# Shaping a nanobody against an Lrp/AsnC family regulator

The starting design is a nanobody that sits with its CDR3 loop along a strand of the target, CDR2 against a neighbouring helix and CDR1 at the edge of the site. The target is an Lrp/AsnC family transcriptional regulator from an unclassified Novosphingobium, and the sequence shown may be one domain of it. All structures and binding outcomes here come from computation, not from measurement.

Target sequence: MARHKRLEKLGVITGYRTEIALALIRPSIRVMIEMRLARHSTDDFRHLEMLLREDNRVLEAAEISGKMDYYASLCLRDMNELRDFIDNLTGKAPVIEAVNSFVVLHMAKSPIVPPLE

Starting nanobody: QVQLQESGGGLVMTGGSLRLSCAVSGRPIELFSFAWFRQAPGKEREFVSGMDPLFDKTYSADSVKDRFTISRDKTKNTVYLQMNSLKPEDTAVYYCAAATRFSTTERTEPSDYDYWGQGTQVTVSS

Structure prediction before any mutation:
Amino acid sequence: MARHKRLEKLGVITGYRTEIALALIRPSIRVMIEMRLARHSTDDFRHLEMLLREDNRVLEAAEISGKMDYYASLCLRDMNELRDFIDNLTGKAPVIEAVNSFVVLHMAKSPIVPPLE
Amino acid sequence: QVQLQESGGGLVMTGGSLRLSCAVSGRPIELFSFAWFRQAPGKEREFVSGMDPLFDKTYSADSVKDRFTISRDKTKNTVYLQMNSLKPEDTAVYYCAAATRFSTTERTEPSDYDYWGQGTQVTVSS
Repeated sequence: MARHKRLEKLGVITGYRTEIALALIRPSIRVMIEMRLARHSTDDFRHLEMLLREDNRVLEAAEISGKMDYYASLCLRDMNELRDFIDNLTGKAPVIEAVNSFVVLHMAKSPIVPPLE
Repeated sequence: QVQLQESGGGLVMTGGSLRLSCAVSGRPIELFSFAWFRQAPGKEREFVSGMDPLFDKTYSADSVKDRFTISRDKTKNTVYLQMNSLKPEDTAVYYCAAATRFSTTERTEPSDYDYWGQGTQVTVSS
């Protein structure tokens, strides 16, 4: 009790989470998307980031190097919801000029906290 | 575990029609984008028609535009290529290809696809 409470007070432990096997509860798909933006202004990136941050179906999102500019990992019910997600996102952020989607067929390793060392 | 099986090829007269089928086993076809490629003797594999059902796109090479139509039937887990107004230059082995990726851009290179069928011969005679 006392040791992890002290780490929380110091801000080393920022929270706890429980992993849930969603496939045992309901049908779902994991999807990764990459996006290219027509412009690379600070305001356009902030707007896109706000849209992704506010959507609970987005599990992680990041600006990336390479041919594409932005990445997001999603958990959705099915391909119809993926279509709706992308239509809504591109409608609200018309700066998005191209989208690549990758459906996860098998999750070999779930996301973990990076090692502290 | 994903397998593609083409059928429906054969001999047809110039001006005729054929419908090629690509049966998909192992996974539902809604998880894939598809294309048809063809290869004539001594030539490289060339793009014919593609579909991206996520973005509601179908697209075709200029040489077959308005003559060939790609489609799918989720109930039969099958992709089709309807070929109309066939010409002798359409003679080739036709390949079905699939990828677990979807894009707003057209994907016309063989390297864009991960799964391939064995091909079906189409011969168009004068």

Residues are numbered sequentially along each chain, not by an antibody scheme. In CDR3, binder Thr100, Phe102 and Thr104 make backbone hydrogen bonds with target Val103, Ser101 and Val99, respectively. Between them, binder Arg101 rests on target Phe102, and binder Ser103 hydrogen-bonds to target Asn100.

In CDR2, Leu54 lies against target Leu82 and Arg83, Phe55 meets target Ile86 and Val99, and Asp56 forms a salt bridge with target Arg83. From CDR1, Arg27 reaches target Leu105 and Leu31 reaches target Met79.

## The edges of the interface

What does T105N do, given that binder Thr105 in CDR3 only grazes target Ala98? The mutant scores about level with the starting design, which remains the current lead. Asparagine makes the same faint contact, so one small polar side chain seems to stand in for the other in this setting.

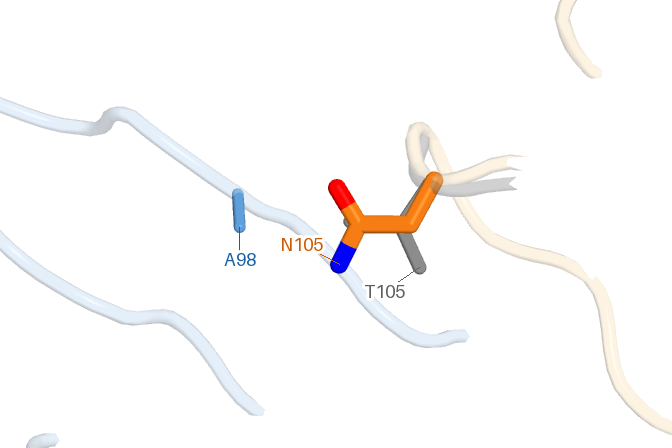
T105N beside target Ala98, with the old side chain in gray, the new one in orange and the target in blue. These views use one predicted model apiece and draw its polar contacts as dashes; some don't hold up in repeat predictions, and the text doesn't count them.

Binder Tyr115, at the end of CDR3, brushes target Leu105, so does removing its hydroxyl with Y115F matter? Predicted binding is essentially unchanged, and the swap is not kept. Phenylalanine touches that leucine just as lightly, which suggests that the hydroxyl contributes little to the interface.

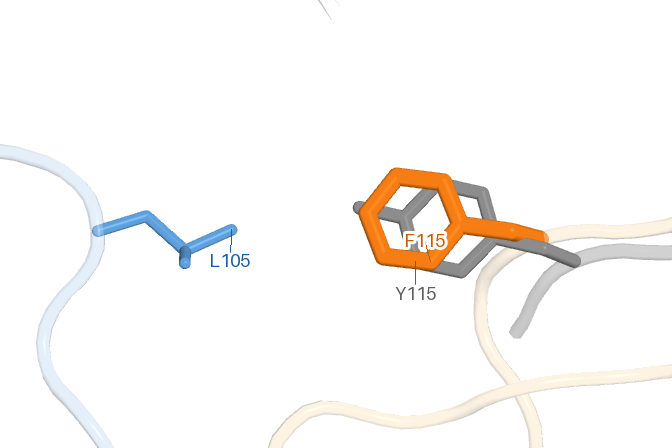
Y115F shown with target Leu105.

How does P53K fare in CDR2, where binder Pro53 has only a glancing contact with target Arg83? It scores about the same as the current lead and is left behind. The flexible lysine comes with a backbone hydrogen bond to target Arg83, while binder Phe102 loses its packing against target Ser101. The gain and the loss may offset each other.

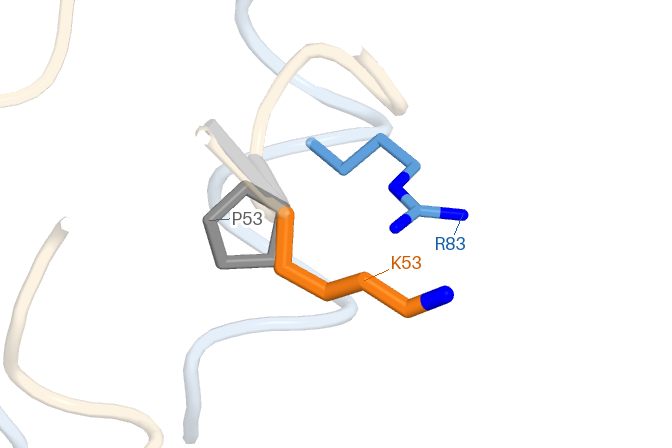
P53K shown with target Arg83.

## CDR3 and CDR1 along the target strand

What happens when R101M replaces the CDR3 arginine that rests on target Phe102? The mutant is a far better predicted binder and becomes the current lead. Met101 lies against both Asn100 and Phe102 of the target. Methionine is flexible like arginine but uncharged, so it may cover this patch without the cost of partly burying a charge. The gain comes even though binder Leu31, Phe55 and Phe102 lose their packing against target Met79, Val99 and Ser101, respectively.

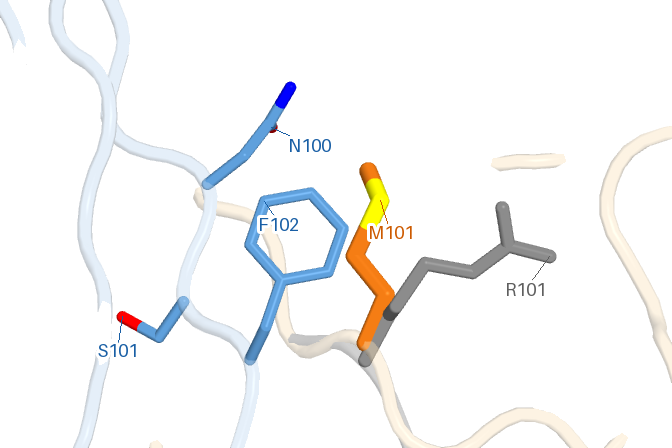
R101M shown with target Asn100, Ser101 and Phe102.

Binder Leu31 in CDR1 now only skims target Val103 and Leu105, so what does the larger side chain of L31F bring? Predicted binding hardly moves, and leucine stays. The ring does settle against target Met79, Val103 and Leu105, a hydrophobic group that would seem to suit it. The contacts do not explain why this extra packing brings no benefit.

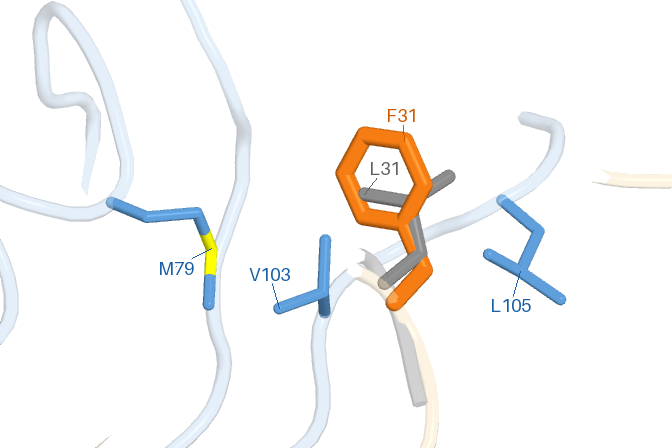
L31F shown with target Met79, Val103 and Leu105.

With Met101 in place and binder Thr105 still grazing target Ala98, how does T105N fare? This time it scores below the current lead and is dropped. Asn105 keeps the faint contact, binder Phe55 regains target Val99, and binder Thr100 gains a backbone hydrogen bond to target Val103. None of this accounts for the decline, but it shows that the same swap can have different outcomes in different backgrounds.

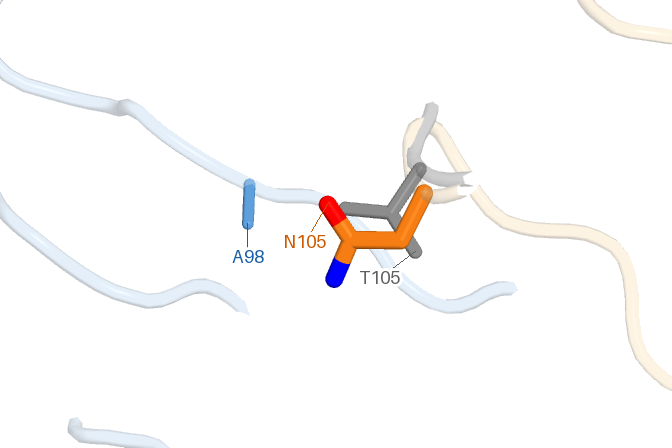
T105N shown with target Ala98.

## CDR2 against the target helix

Binder Leu54 nestles against target Leu82 and Arg83 and has a backbone hydrogen bond to the latter, so what follows from L54Y? The swap is predicted to impair binding. Tyrosine keeps the hydrogen bond, but its packing shifts to target Met79 and Leu82. Target Arg83 gains a backbone hydrogen bond from binder Pro53 and loses its salt bridge with binder Asp56. The bulky ring may force the loop into a less favorable seat.

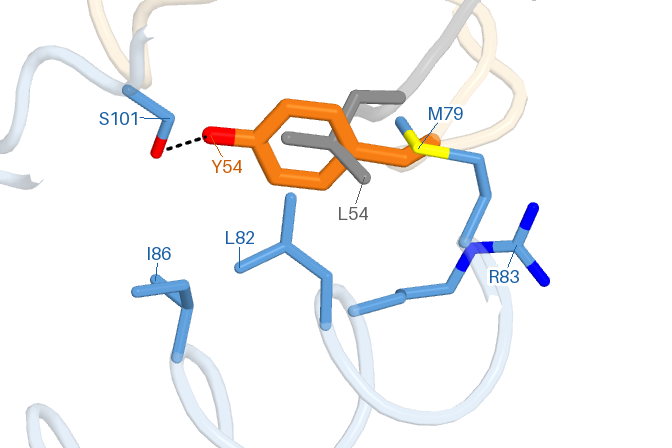
L54Y shown with target Met79, Leu82, Arg83, Ile86 and Ser101.

What if L54V instead shortens the side chain that meets target Leu82 and Arg83? This mutant is a poorer predicted binder than the current lead. Valine touches target Met79, Leu82 and Arg83, but the backbone hydrogen bond is gone. Hydrophobic character alone is apparently insufficient, and branching so close to the backbone may fit the helix less well.

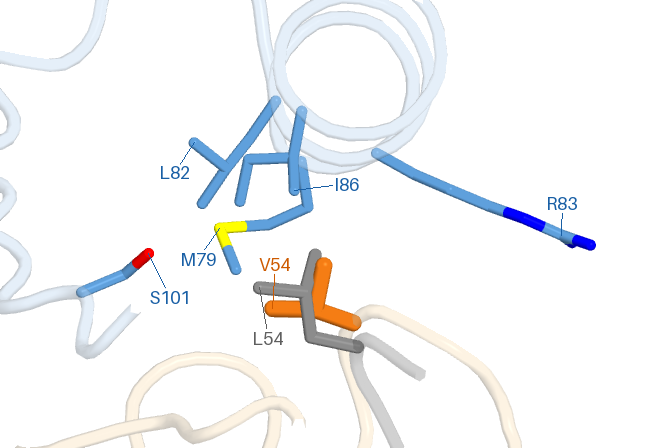
L54V shown with target Met79, Leu82, Arg83, Ile86 and Ser101.

Can a small polar residue, through L54S, take over leucine's place against target Leu82 and Arg83? The mutant scores below the current lead, so Leu54 is retained. Serine makes only marginal contact with target Arg83, and both the packing and the backbone hydrogen bond disappear. It is probably too short and too polar to cover this part of the helix.

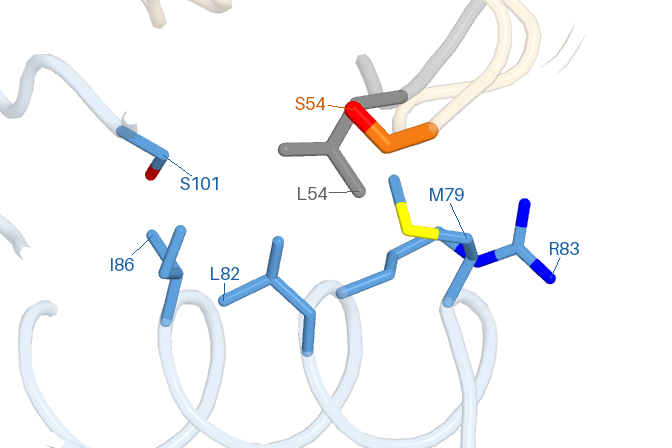
L54S shown with target Met79, Leu82, Arg83, Ile86 and Ser101.

## CDR3 on and off the strand

Binder Met101 covers target Asn100 and Phe102, so how does another hydrophobic residue compare in M101L? Leucine gives a poorer predicted binder, and methionine stays. It reaches the same target residues, and binder Phe55 even regains target Val99, so the contacts offer no clear cause. One possibility is that unbranched methionine follows this surface more closely than leucine can.

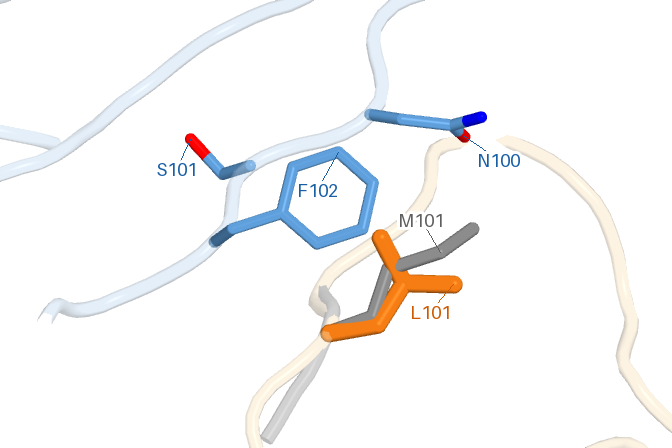
M101L shown with target Asn100, Ser101 and Phe102.

What comes of R107L, at a CDR3 arginine with no lasting contact with the target? The swap is predicted to improve binding and joins Met101 in the current lead. Leu107 has no stable contact either. Elsewhere, binder Thr105 now packs against target Ala98, and the salt bridge between binder Asp56 and target Arg83 is lost. The benefit is presumably indirect, perhaps through the way CDR3 folds against the nanobody.

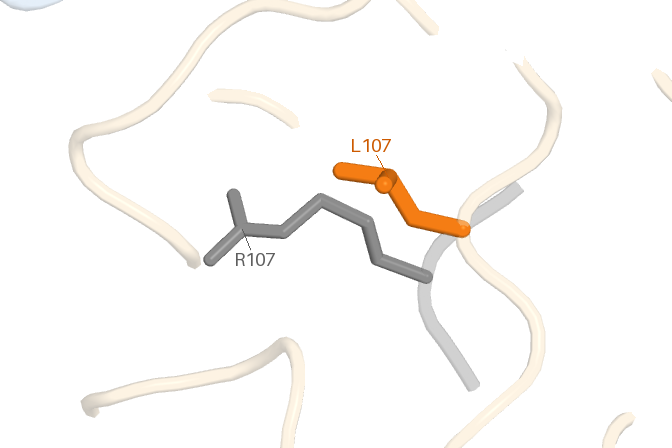
R107L, with no target residue near enough to be drawn.

Binder Ser103 hydrogen-bonds to target Asn100, so what is the effect of making it hydrophobic with S103V? The mutant scores far below the current lead and is discarded. The new valine only brushes target Val99 and Asn100, and binder Thr105 loses its packing against target Ala98. Valine has no hydroxyl to offer the asparagine's amide, and the missing hydrogen bond is a likely cause.

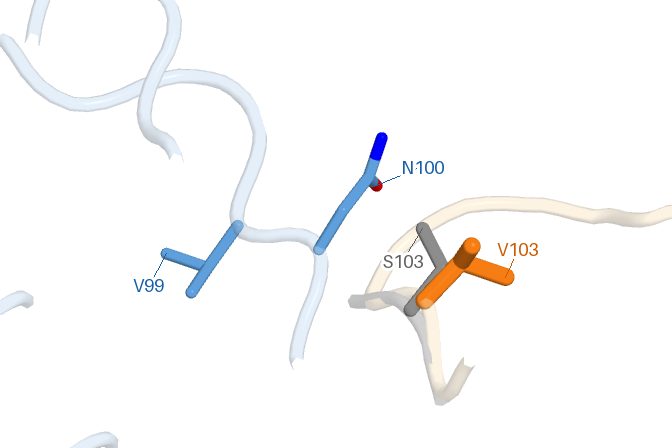
S103V shown with target Val99 and Asn100.

Does E109D matter, when binder Glu109 in CDR3 has no persistent partner on the target? The two designs score about alike, and glutamate is kept. Aspartate also makes no stable contact. Shortening the side chain while preserving its negative charge seems to leave the interface undisturbed.

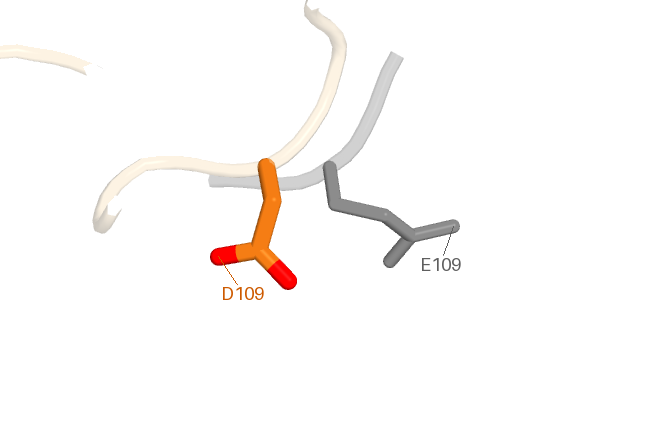
E109D, with no target residue near enough to be drawn.

## Across the helix, strand and adjoining loop

At this stage binder Leu54 leans on target Leu82 and Arg83, so what does the rigid ring of L54P do? It is predicted to impair binding and is not carried forward. Proline meets target Met79 and has a backbone hydrogen bond to target Arg83, but gives up leucine's packing. Binder Thr105 also eases away from target Ala98. Together with tyrosine, valine and serine, this suggests that leucine's particular length and shape matter more than the hydrogen bond.

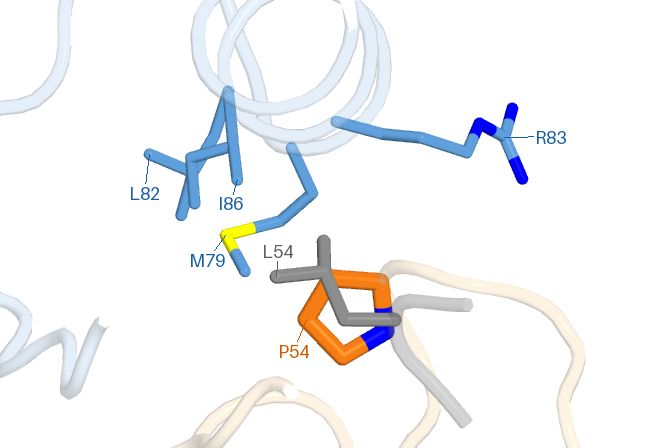
L54P shown with target Met79, Leu82, Arg83 and Ile86.

How does R27M play out in CDR1, where binder Arg27 now only just reaches target Leu105? There is no appreciable change in predicted binding, so arginine remains. Methionine packs more fully against the leucine, a reasonable hydrophobic pairing, but the contact may be too peripheral to count for much.

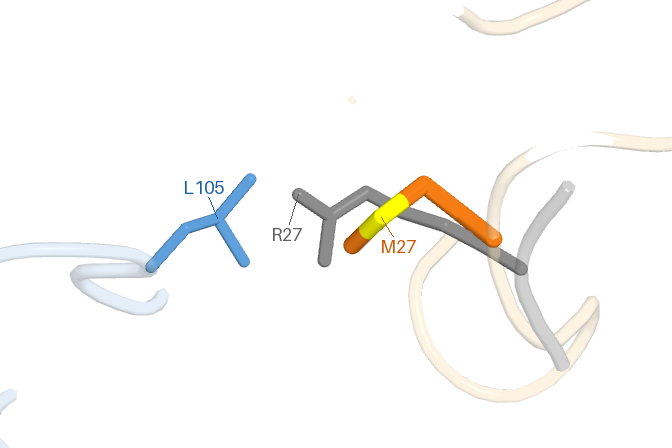
R27M shown with target Leu105.

What if S103R puts a long, charged side chain where binder Ser103 hydrogen-bonds to target Asn100? The result is a far poorer predicted binder, and serine stays. Arginine lies against target Asn100 without making the hydrogen bond. Binder Asp56 recovers its salt bridge with target Arg83, while binder Thr105 loses its packing against target Ala98. As with valine, the likely problem is the loss of a small hydroxyl-bearing side chain at just the distance to bond.

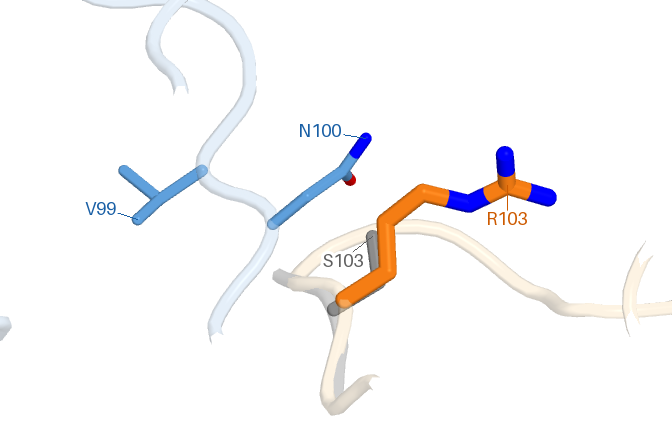
S103R shown with target Val99 and Asn100.

Binder Thr100 in CDR3 has only a slight contact with target Ser101 in the current lead, so what does T100M change? The mutant scores above that design and replaces it, keeping Met101 and Leu107. Met100 extends to target Leu105, in the loop beyond the strand. Its longer, nonpolar side chain probably covers a hydrophobic surface that threonine does not consistently reach.

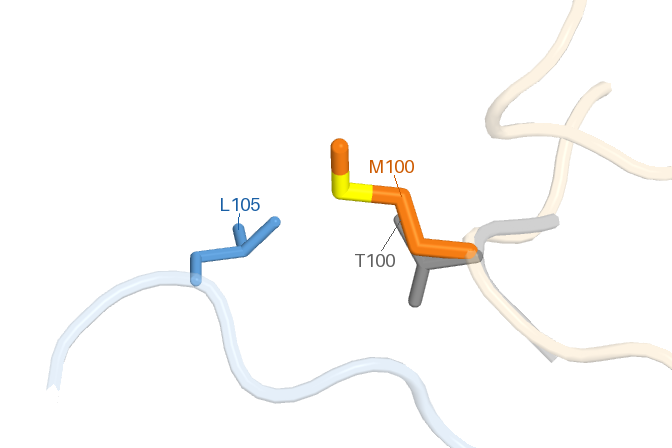
T100M shown with target Leu105.

What does F102T do to a CDR3 phenylalanine that rests on target Met79 and pairs its backbone with target Ser101? Predicted binding holds about steady, and the current lead keeps Phe102. Threonine loses the contact with target Met79, but preserves the backbone pairing and adds a hydrogen bond to target Ser101. Binder Arg27 and Leu31 also gain packing against target Leu105 and Val103, respectively. These additions may compensate for the missing ring.

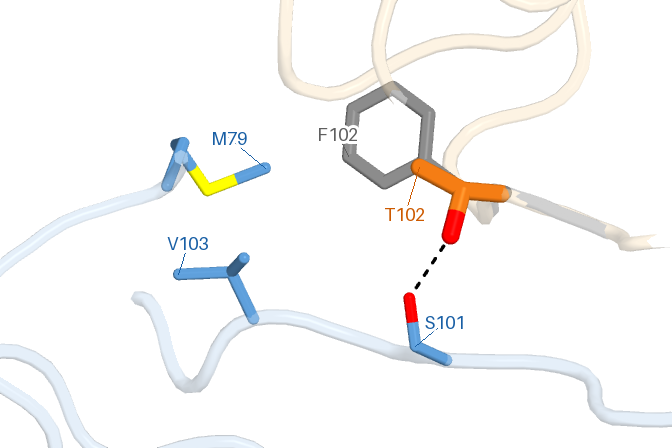
F102T shown with target Met79, Ser101 and Val103.

## The interface as a whole

The best design overall carries R101M, R107L and T100M, all in CDR3. It is a far better predicted binder than the starting design, and its interface is modelled with confidence.

Final nanobody: QVQLQESGGGLVMTGGSLRLSCAVSGRPIELFSFAWFRQAPGKEREFVSGMDPLFDKTYSADSVKDRFTISRDKTKNTVYLQMNSLKPEDTAVYYCAAAMMFSTTELTEPSDYDYWGQGTQVTVSS

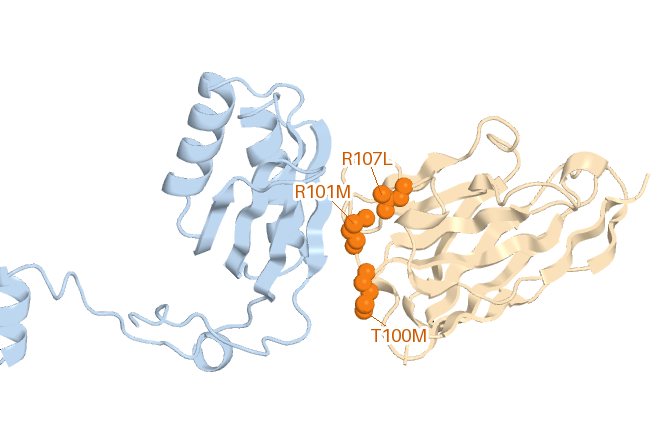
The final complex, with the target in pale blue, the binder in pale orange and the side chains that differ from the start as orange spheres.

The predictions favor a CDR3 that pairs with the target strand, through the backbones of binder positions 102 and 104 against target Ser101 and Val99. Position 102 accepts phenylalanine or threonine. Along this stretch they favor methionine at binder position 100 to reach target Leu105, methionine at 101 to cover target Asn100 and Phe102, and serine at 103 to hydrogen-bond with target Asn100. Leucine is preferred to arginine at binder position 107, apparently for an indirect reason.

On the helix, the predictions favor binder Leu54 against target Met79, Leu82 and Arg83. Binder Phe55, never varied, sits beside it on target Arg83 and Ile86, while the salt bridge from binder Asp56 appears dispensable. Added hydrophobic contact from CDR1 brings no predicted gain.

The swaps most worth avoiding are valine or arginine at binder position 103. The predictions also disfavor arginine or leucine at 101, tyrosine, valine, serine or proline at 54, and asparagine at 105 once Met101 is present.